# Editing an antibody Fv against a HicB family antitoxin

The starting design was an antibody Fv directed at a type II toxin-antitoxin system HicB family antitoxin from Aliikangiella.

Target: MLIYKGFIGQIDYDSETHRLVGEVVNSVDLLEFDGNSAEEIKLNFQRCVDEYLDFQKEMIGVSPTPFVGNFTICLSTDKQDKVIKAAQSQGESVSHWLNRRVDSYLSRYFSKKIA

Starting design: VH: EVQLQESGPSLVKPSQTLSLTCSVTGDSKFSQHSSWIRKFPGNKLEYMGYIHYGGYTRYHPSLKSRISITRDTSKNQYYLQLNSVTTEDTATYYCARFLLVYWGQGTSVTVSS VL: DIVLTQSPATLSVTPGDSVSLSCRASQSVGDLLHWYQQKSHESPRLLIKYASTLISGIPSRFSGSGSGTDFTLSINSVETEDFGMYFCQQGYKRNLTFGGGTKLEIK

Here is the predicted structure of the unmutated complex.
Amino acid sequence: MLIYKGFIGQIDYDSETHRLVGEVVNSVDLLEFDGNSAEEIKLNFQRCVDEYLDFQKEMIGVSPTPFVGNFTICLSTDKQDKVIKAAQSQGESVSHWLNRRVDSYLSRYFSKKIA
Amino acid sequence: EVQLQESGPSLVKPSQTLSLTCSVTGDSKFSQHSSWIRKFPGNKLEYMGYIHYGGYTRYHPSLKSRISITRDTSKNQYYLQLNSVTTEDTATYYCARFLLVYWGQGTSVTVSS
Amino acid sequence: DIVLTQSPATLSVTPGDSVSLSCRASQSVGDLLHWYQQKSHESPRLLIKYASTLISGIPSRFSGSGSGTDFTLSINSVETEDFGMYFCQQGYKRNLTFGGGTKLEIK
């Protein structure tokens, strides 16, 4: 998994073509990249993001931020109450409180080197 | 400025292969998707598929058995090949780039005896 | 595939009128709904991206609204150069699809 300017690139191996293939998973538009080595695919990911940002700035006058989309989760009533109370005790919105917790856990699960 | 121009035959017989060329000027790299779209009589648009800068392709499932999109980066061109055409493939064919922002002028293709 | 249904099929108006064109998706596409204009013998021209974002160089009389399944393209005070076909397009799924189009014609 690659990270560049807030965009997240997910890499997979295409066994039929013997190539590394990649997709930006948090962009609103379809952005793909590929490469024949870890170094090449990293550079191609960065190029893909840079060209996208430049193109969007030209087309709509602003560079897009990575998509931070919404999704719905189902929590038990007990968990919902606990989350509300925890956020209130820290003077935060539920959204802000949850995002901070998710950021912490995702940082641990997605920290790995690609060489 | 990016400019795209389609070229190829205007008349193709049923069961033959339709071959079209998209020539690109003002862009020396194929770092983005290069797409083919067609418009049928009656103004129905169909996204046919694309080729990525690295050569990766994706095709509409209904065309997957008959379509091939290829490129020649040294000529700054990409190509559409559609096999076993019928009169239902009569359409205006467009090439388009970069999230369907840059479109060619279109080329009209009639499939008939 | 996601089906986009545009209505009306034809809209006859006089220059200076204000109009709205509808696009309805068979399932939610979030904000990934884009609008194109195509005049006779021309290629499609992108007008609106992401449901409501006006493309640079497009006149401000064009605007877009909606999200999810129901979208509207609005033209305030139609000008003679605006007559032609209008298509919506979803970018939510990789199999991109277009609406059937609305023809805007002079009354």

All structures and effects on binding described here were computed, not measured. Binder residues carry H: (heavy) or L: (light), target residues have no prefix, and numbering runs sequentially along each chain.

At the start, CDR-H1 and CDR-H2 lay against target L30, E32 and F33, while CDR-H3 covered D29 and the helical residues Y52, F55 and M59. The light chain reached V28, Q56, M59 and I60, and formed salt bridges from L:K49 to D29 and from L:R94 to E23 and E32. Each step edited the best design so far, called the baseline.

## Step 1: H:H33R

H:H33, in CDR-H1, rested on L30 and hydrogen-bonded to E32. For the H:H33R variant, the predicted strength of binding grew, and it became the baseline. Arginine formed a salt bridge with E32, and the backbones of H:G54 and H:G55 gained hydrogen bonds to D34. A full positive charge probably suited this acidic strand better than a mostly neutral histidine.

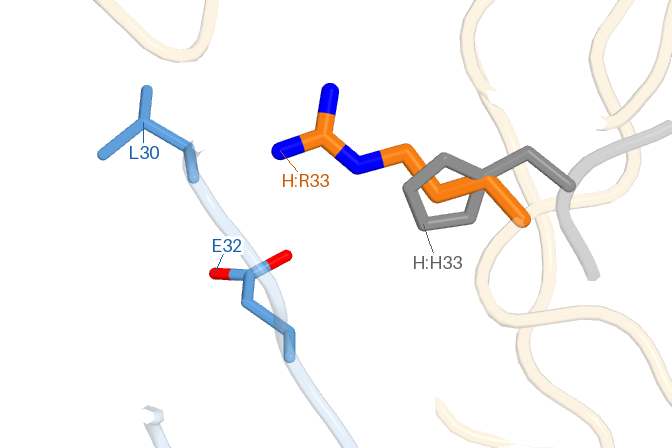
H:H33R beside L30 and E32, with the old side chain gray, the new one orange and target residues blue. These views use one predicted model apiece and draw its polar contacts as dashes; the text counts only contacts that most of the models share.

## Step 2: H:Y56Q

H:Y56, in CDR-H2, hydrogen-bonded to D14, lay against R19, V21 and D34, and bound D34 through its backbone. Once glutamine was in place, the binder was predicted to bind more loosely, so tyrosine stayed. Glutamine only grazed V21, and both it and H:G54 lost backbone hydrogen bonds to the target. That loosening of the loop may have mattered more than the missing ring.

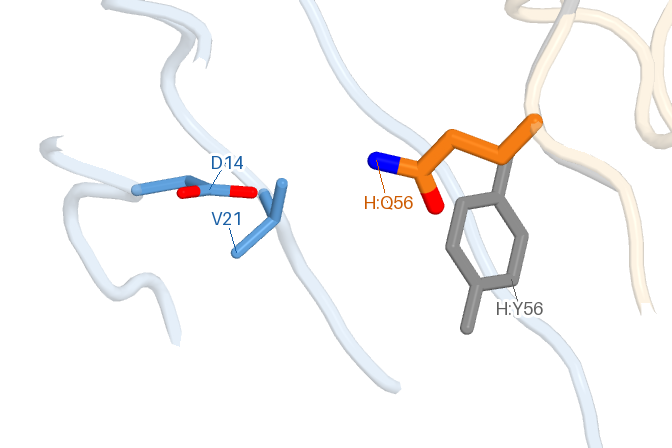
H:Y56Q with D14 and V21, the old binder overlaid on the new pose.

## Step 3: L:I55R

L:I55, in CDR-L2, leaned on M59. One would expect the L:I55R variant to bind about as tightly as the baseline, and it was not kept. Arginine also lay against M59 but found no salt bridge. Its aliphatic stem presumably stood in for isoleucine.

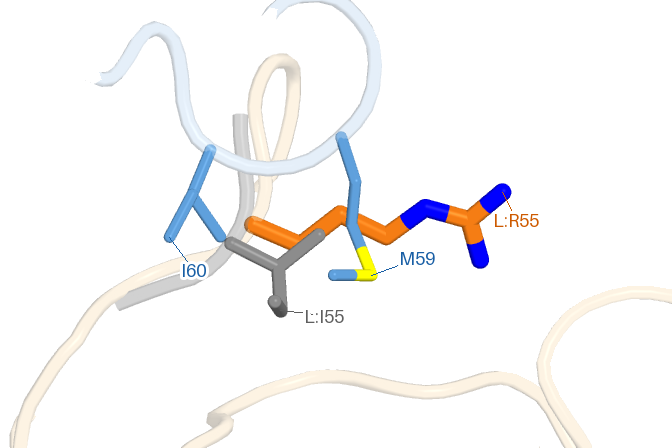
L:I55R near M59 and I60.

## Step 4: H:H52K

H:H52, in CDR-H2, hydrogen-bonded to E32 and pressed against E32 and D34. With H:H52K, the modelled binder held the target about as firmly, leaving the baseline unchanged. Lysine stretched along E32, F33 and D34 without pairing with either acid. Nearby negative charge was apparently not enough to reward a positive side chain.

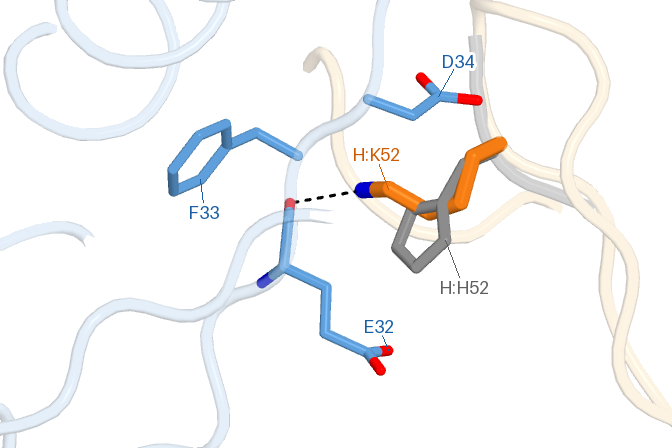
H:H52K with E32, F33 and D34, the old binder overlaid on the new pose.

## Step 5: H:Q32S

H:Q32, in CDR-H1, touched the helical residue C48. For the H:Q32S variant, computed binding strengthened, and the edit was carried forward. Serine kept C48 and hydrogen-bonded to E51 through both side chain and backbone. H:L99 also gained contact with L31 and Y52, and H:H52 with F33. The shorter side chain likely let the heavy chain settle closer.

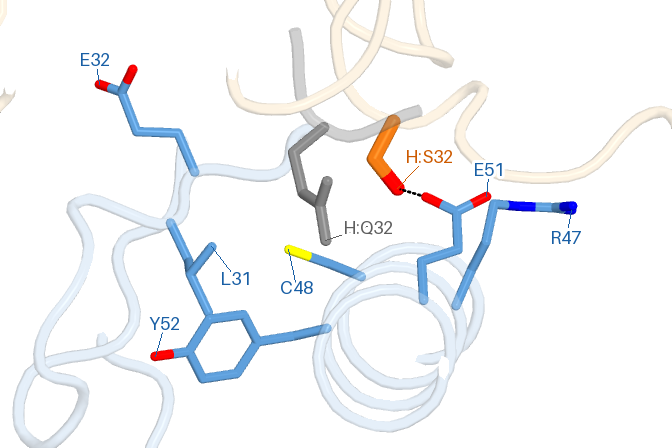
H:Q32S among L31, E32, R47, C48, E51 and Y52.

## Step 6: L:L32W

L:L32, in CDR-L1, only brushed V28 and D29. Once tryptophan replaced it, the binder was predicted to bind far more loosely, and the edit was dropped. The indole lay against target R100, outside the original site, while H:Y56 lost R19 and L:S56 lost its packing with M59. The ring may have been too bulky here, disturbing the fit elsewhere.

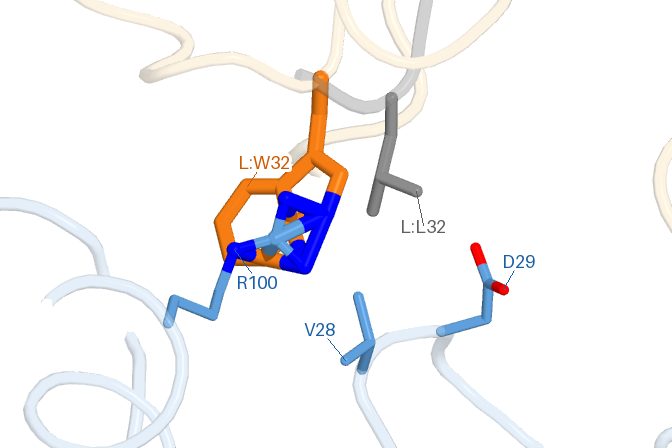
L:L32W with target V28, D29 and R100.

## Step 7: H:F30R

H:F30, in CDR-H1, made glancing contact with E51. Compared with the baseline, the H:F30R variant would be expected to bind more weakly, so phenylalanine remained. The new arginine sat close to target R47, and H:S32 lost its side-chain hydrogen bond to E51. Repulsion between like charges was the likely cause.

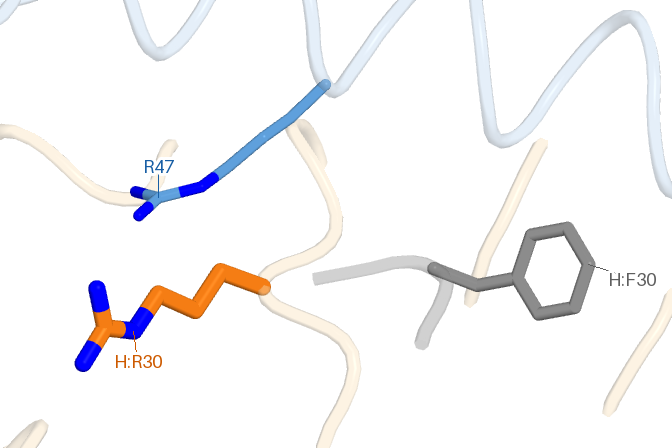
H:F30R near R47, the old binder overlaid on the new pose.

## Step 8: L:I55T

L:I55 still rested on M59. With L:I55T, the predicted hold on the target was about as firm, and isoleucine was retained. Threonine merely skimmed M59 and I60, while L:S56 gained hydrogen bonds to the E58 and M59 backbone and H:R58 paired with E32. These gains may have offset the lost packing, or the position may simply matter little.

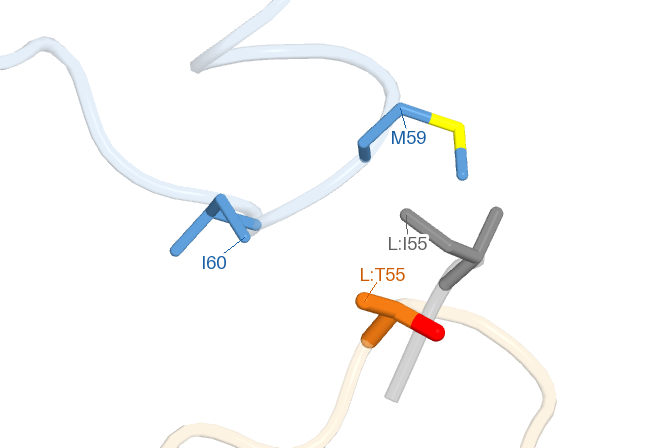
L:I55T beside M59 and I60.

## Step 9: H:H52L

H:H52 now lay across E32, F33 and D34 with no hydrogen bond. For the H:H52L variant, the predicted strength of binding rose, giving a new baseline. Leucine touched the same residues, while H:Y102 gained contact with F55 and L:K49 with M59. The local contacts did not explain the gain, though leucine's shape may have fitted the strand more snugly.

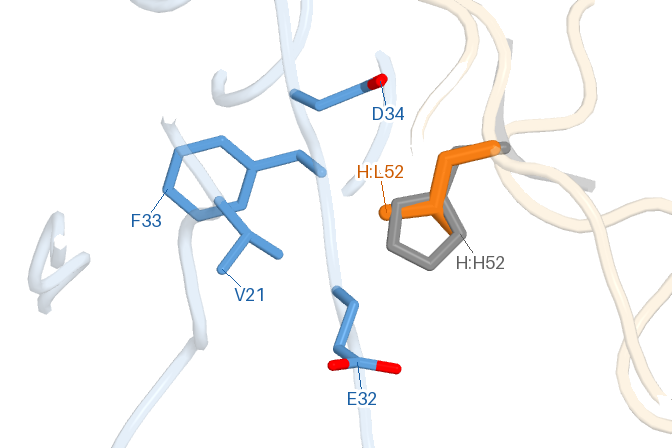
H:H52L with V21, E32, F33 and D34.

## Step 10: H:Y56A

H:Y56 now covered D14, T17, R19, V21 and D34, with its hydrogen bonds to D14 and D34 intact. Once it was trimmed to alanine, the binder was predicted to bind much as before, and the baseline stood. Alanine still touched R19 and D34 and kept the backbone bond to D34, while H:R58 formed a salt bridge with D14. Glutamine had lost that backbone bond on an earlier baseline, suggesting that the loop's position counted for more than the ring.

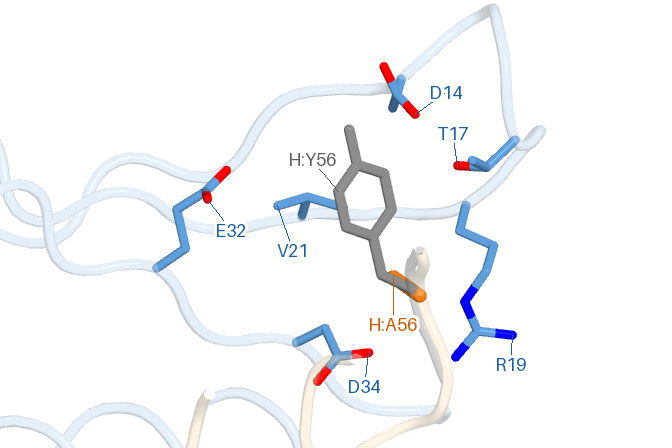
H:Y56A with D14, T17, R19, V21, E32 and D34.

## Step 11: L:K93F

L:K93, in CDR-L3, was only just in contact with L30. One would expect the L:K93F variant to match the baseline in binding, and it was set aside. Phenylalanine came no closer to engaging L30, so the added hydrophobic surface probably had little to bury itself against.

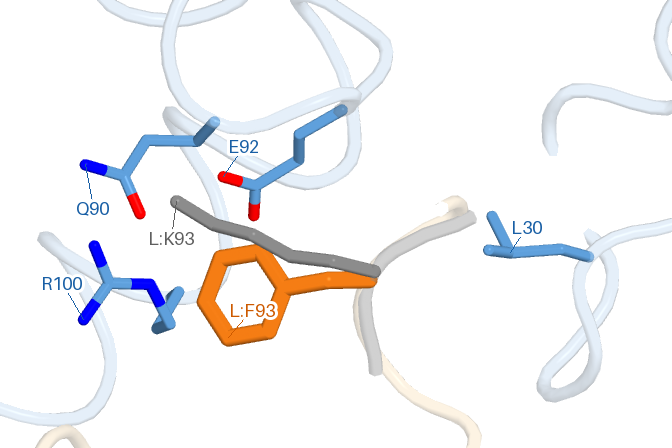
L:K93F with target L30, Q90, E92 and R100, the old binder overlaid on the new pose.

## Step 12: H:Y102D

H:Y102, at the end of CDR-H3, lay against F55. With H:Y102D, the modelled binder held on about as firmly, and tyrosine stayed. Aspartate made no lasting target contact, but L:K49 shifted from M59 to F55 and H:F98 reached L31. Neighbours seemed able to cover for the missing ring.

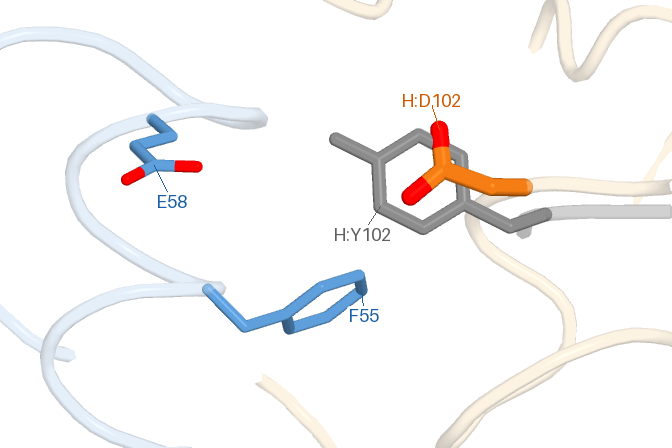
H:Y102D near F55 and E58.

## Step 13: H:S31V

H:S31, in CDR-H1, hydrogen-bonded to E51. For the H:S31V variant, the computed strength of binding persisted, so the baseline did not change. Valine, lacking a hydroxyl, only grazed E51. The serine's bond was probably worth little, as is common when water competes for both partners.

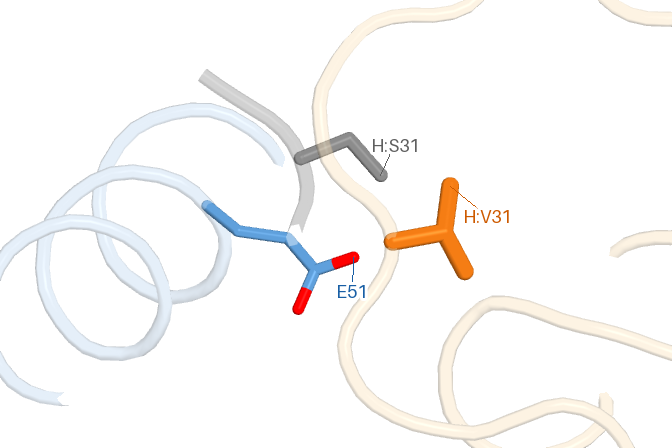
H:S31V beside E51.

## Step 14: H:L52I

H:L52 sat against E32, F33 and D34. Once isoleucine took its place, predicted binding loosened, and leucine was kept. Isoleucine met the same residues, but H:G54 lost a backbone hydrogen bond to N36 and H:Y56 lost R19. Branching next to the backbone may have nudged CDR-H2 out of place, so hydrophobicity alone did not seem sufficient.

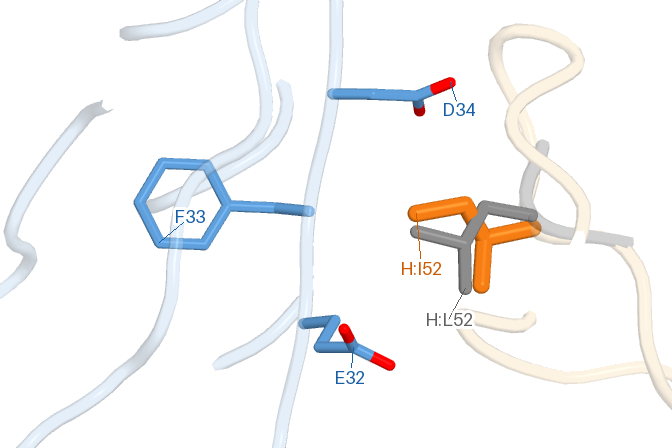
H:L52I with E32, F33 and D34, the old binder overlaid on the new pose.

## Step 15: L:R94K

L:R94, in CDR-L3, formed salt bridges with E23 and E32. The L:R94K variant would be expected to bind about as tightly as the baseline, and it was not carried forward. Lysine kept both bridges, suggesting that either positive side chain could serve.

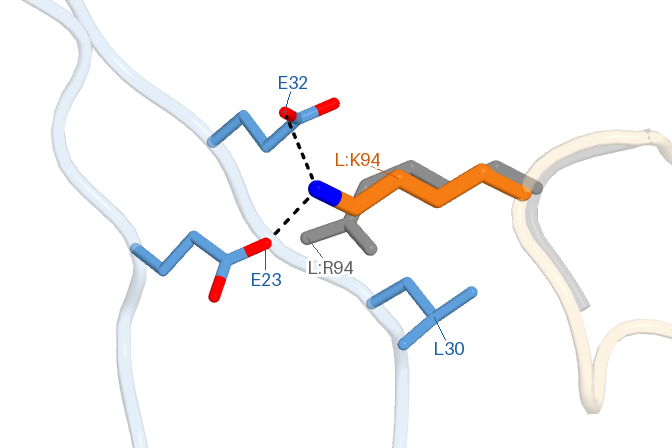
L:R94K with E23, L30 and E32.

## Step 16: L:T53Y

L:T53, in CDR-L2, touched I60. With L:T53Y, the predicted grip was about the same, and threonine remained. Tyrosine also rested on I60, while contacts around F55 and M59 were reshuffled and some were lost. The larger ring apparently brought no net benefit at this helix end.

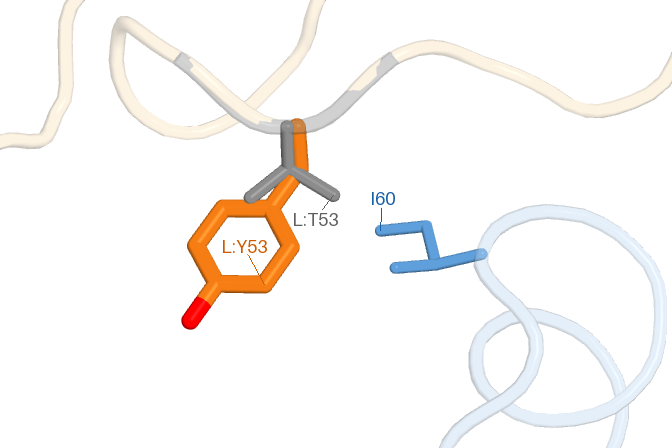
L:T53Y beside I60.

## The final design

The best design came from step 9 and carried H:Q32S/H:H33R/H:H52L. It was predicted to bind far more strongly than the start, with a confidently modelled interface.

Final design: VH: EVQLQESGPSLVKPSQTLSLTCSVTGDSKFSSRSSWIRKFPGNKLEYMGYILYGGYTRYHPSLKSRISITRDTSKNQYYLQLNSVTTEDTATYYCARFLLVYWGQGTSVTVSS VL: DIVLTQSPATLSVTPGDSVSLSCRASQSVGDLLHWYQQKSHESPRLLIKYASTLISGIPSRFSGSGSGTDFTLSINSVETEDFGMYFCQQGYKRNLTFGGGTKLEIK

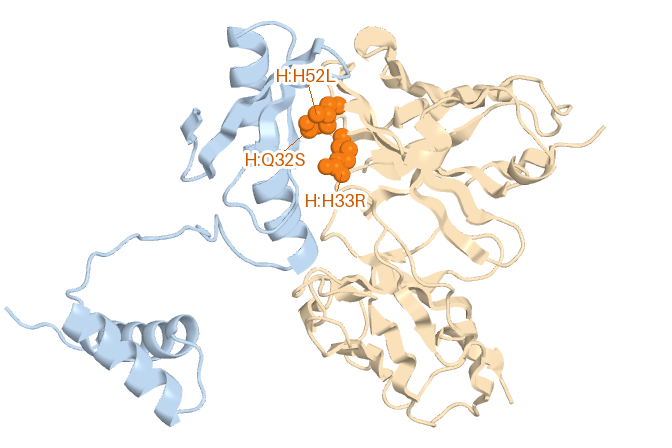
The final complex, with the target pale blue, the binder pale orange and the side chains that differ from the start as orange spheres.

## What this target wants

The predictions favored a close fit along the target's acidic E32–D34 stretch. They preferred arginine at H:33 to pair with E32, and leucine at H:52 over histidine, lysine or isoleucine. A small polar serine suited H:32 beside C48, and in the final model it hydrogen-bonded to the E32 backbone. The backbone bonds from H:G54, H:G55 and H:Y56 to D34 looked worth preserving, as did a positive residue at L:94 between E23 and E32.

H:F98, H:L99 and H:V101 supplied hydrophobic cover for L31, Y52, F55 and M59, while L:K49 and L:Y50 engaged D29, though none of these was varied. H:31, H:102, L:53, L:55 and L:93 tolerated the replacements tried without predicted gain.

The predictions disfavored arginine at H:30 facing R47, glutamine at H:56, β-branched isoleucine at H:52 and, most strongly, bulky tryptophan at L:32.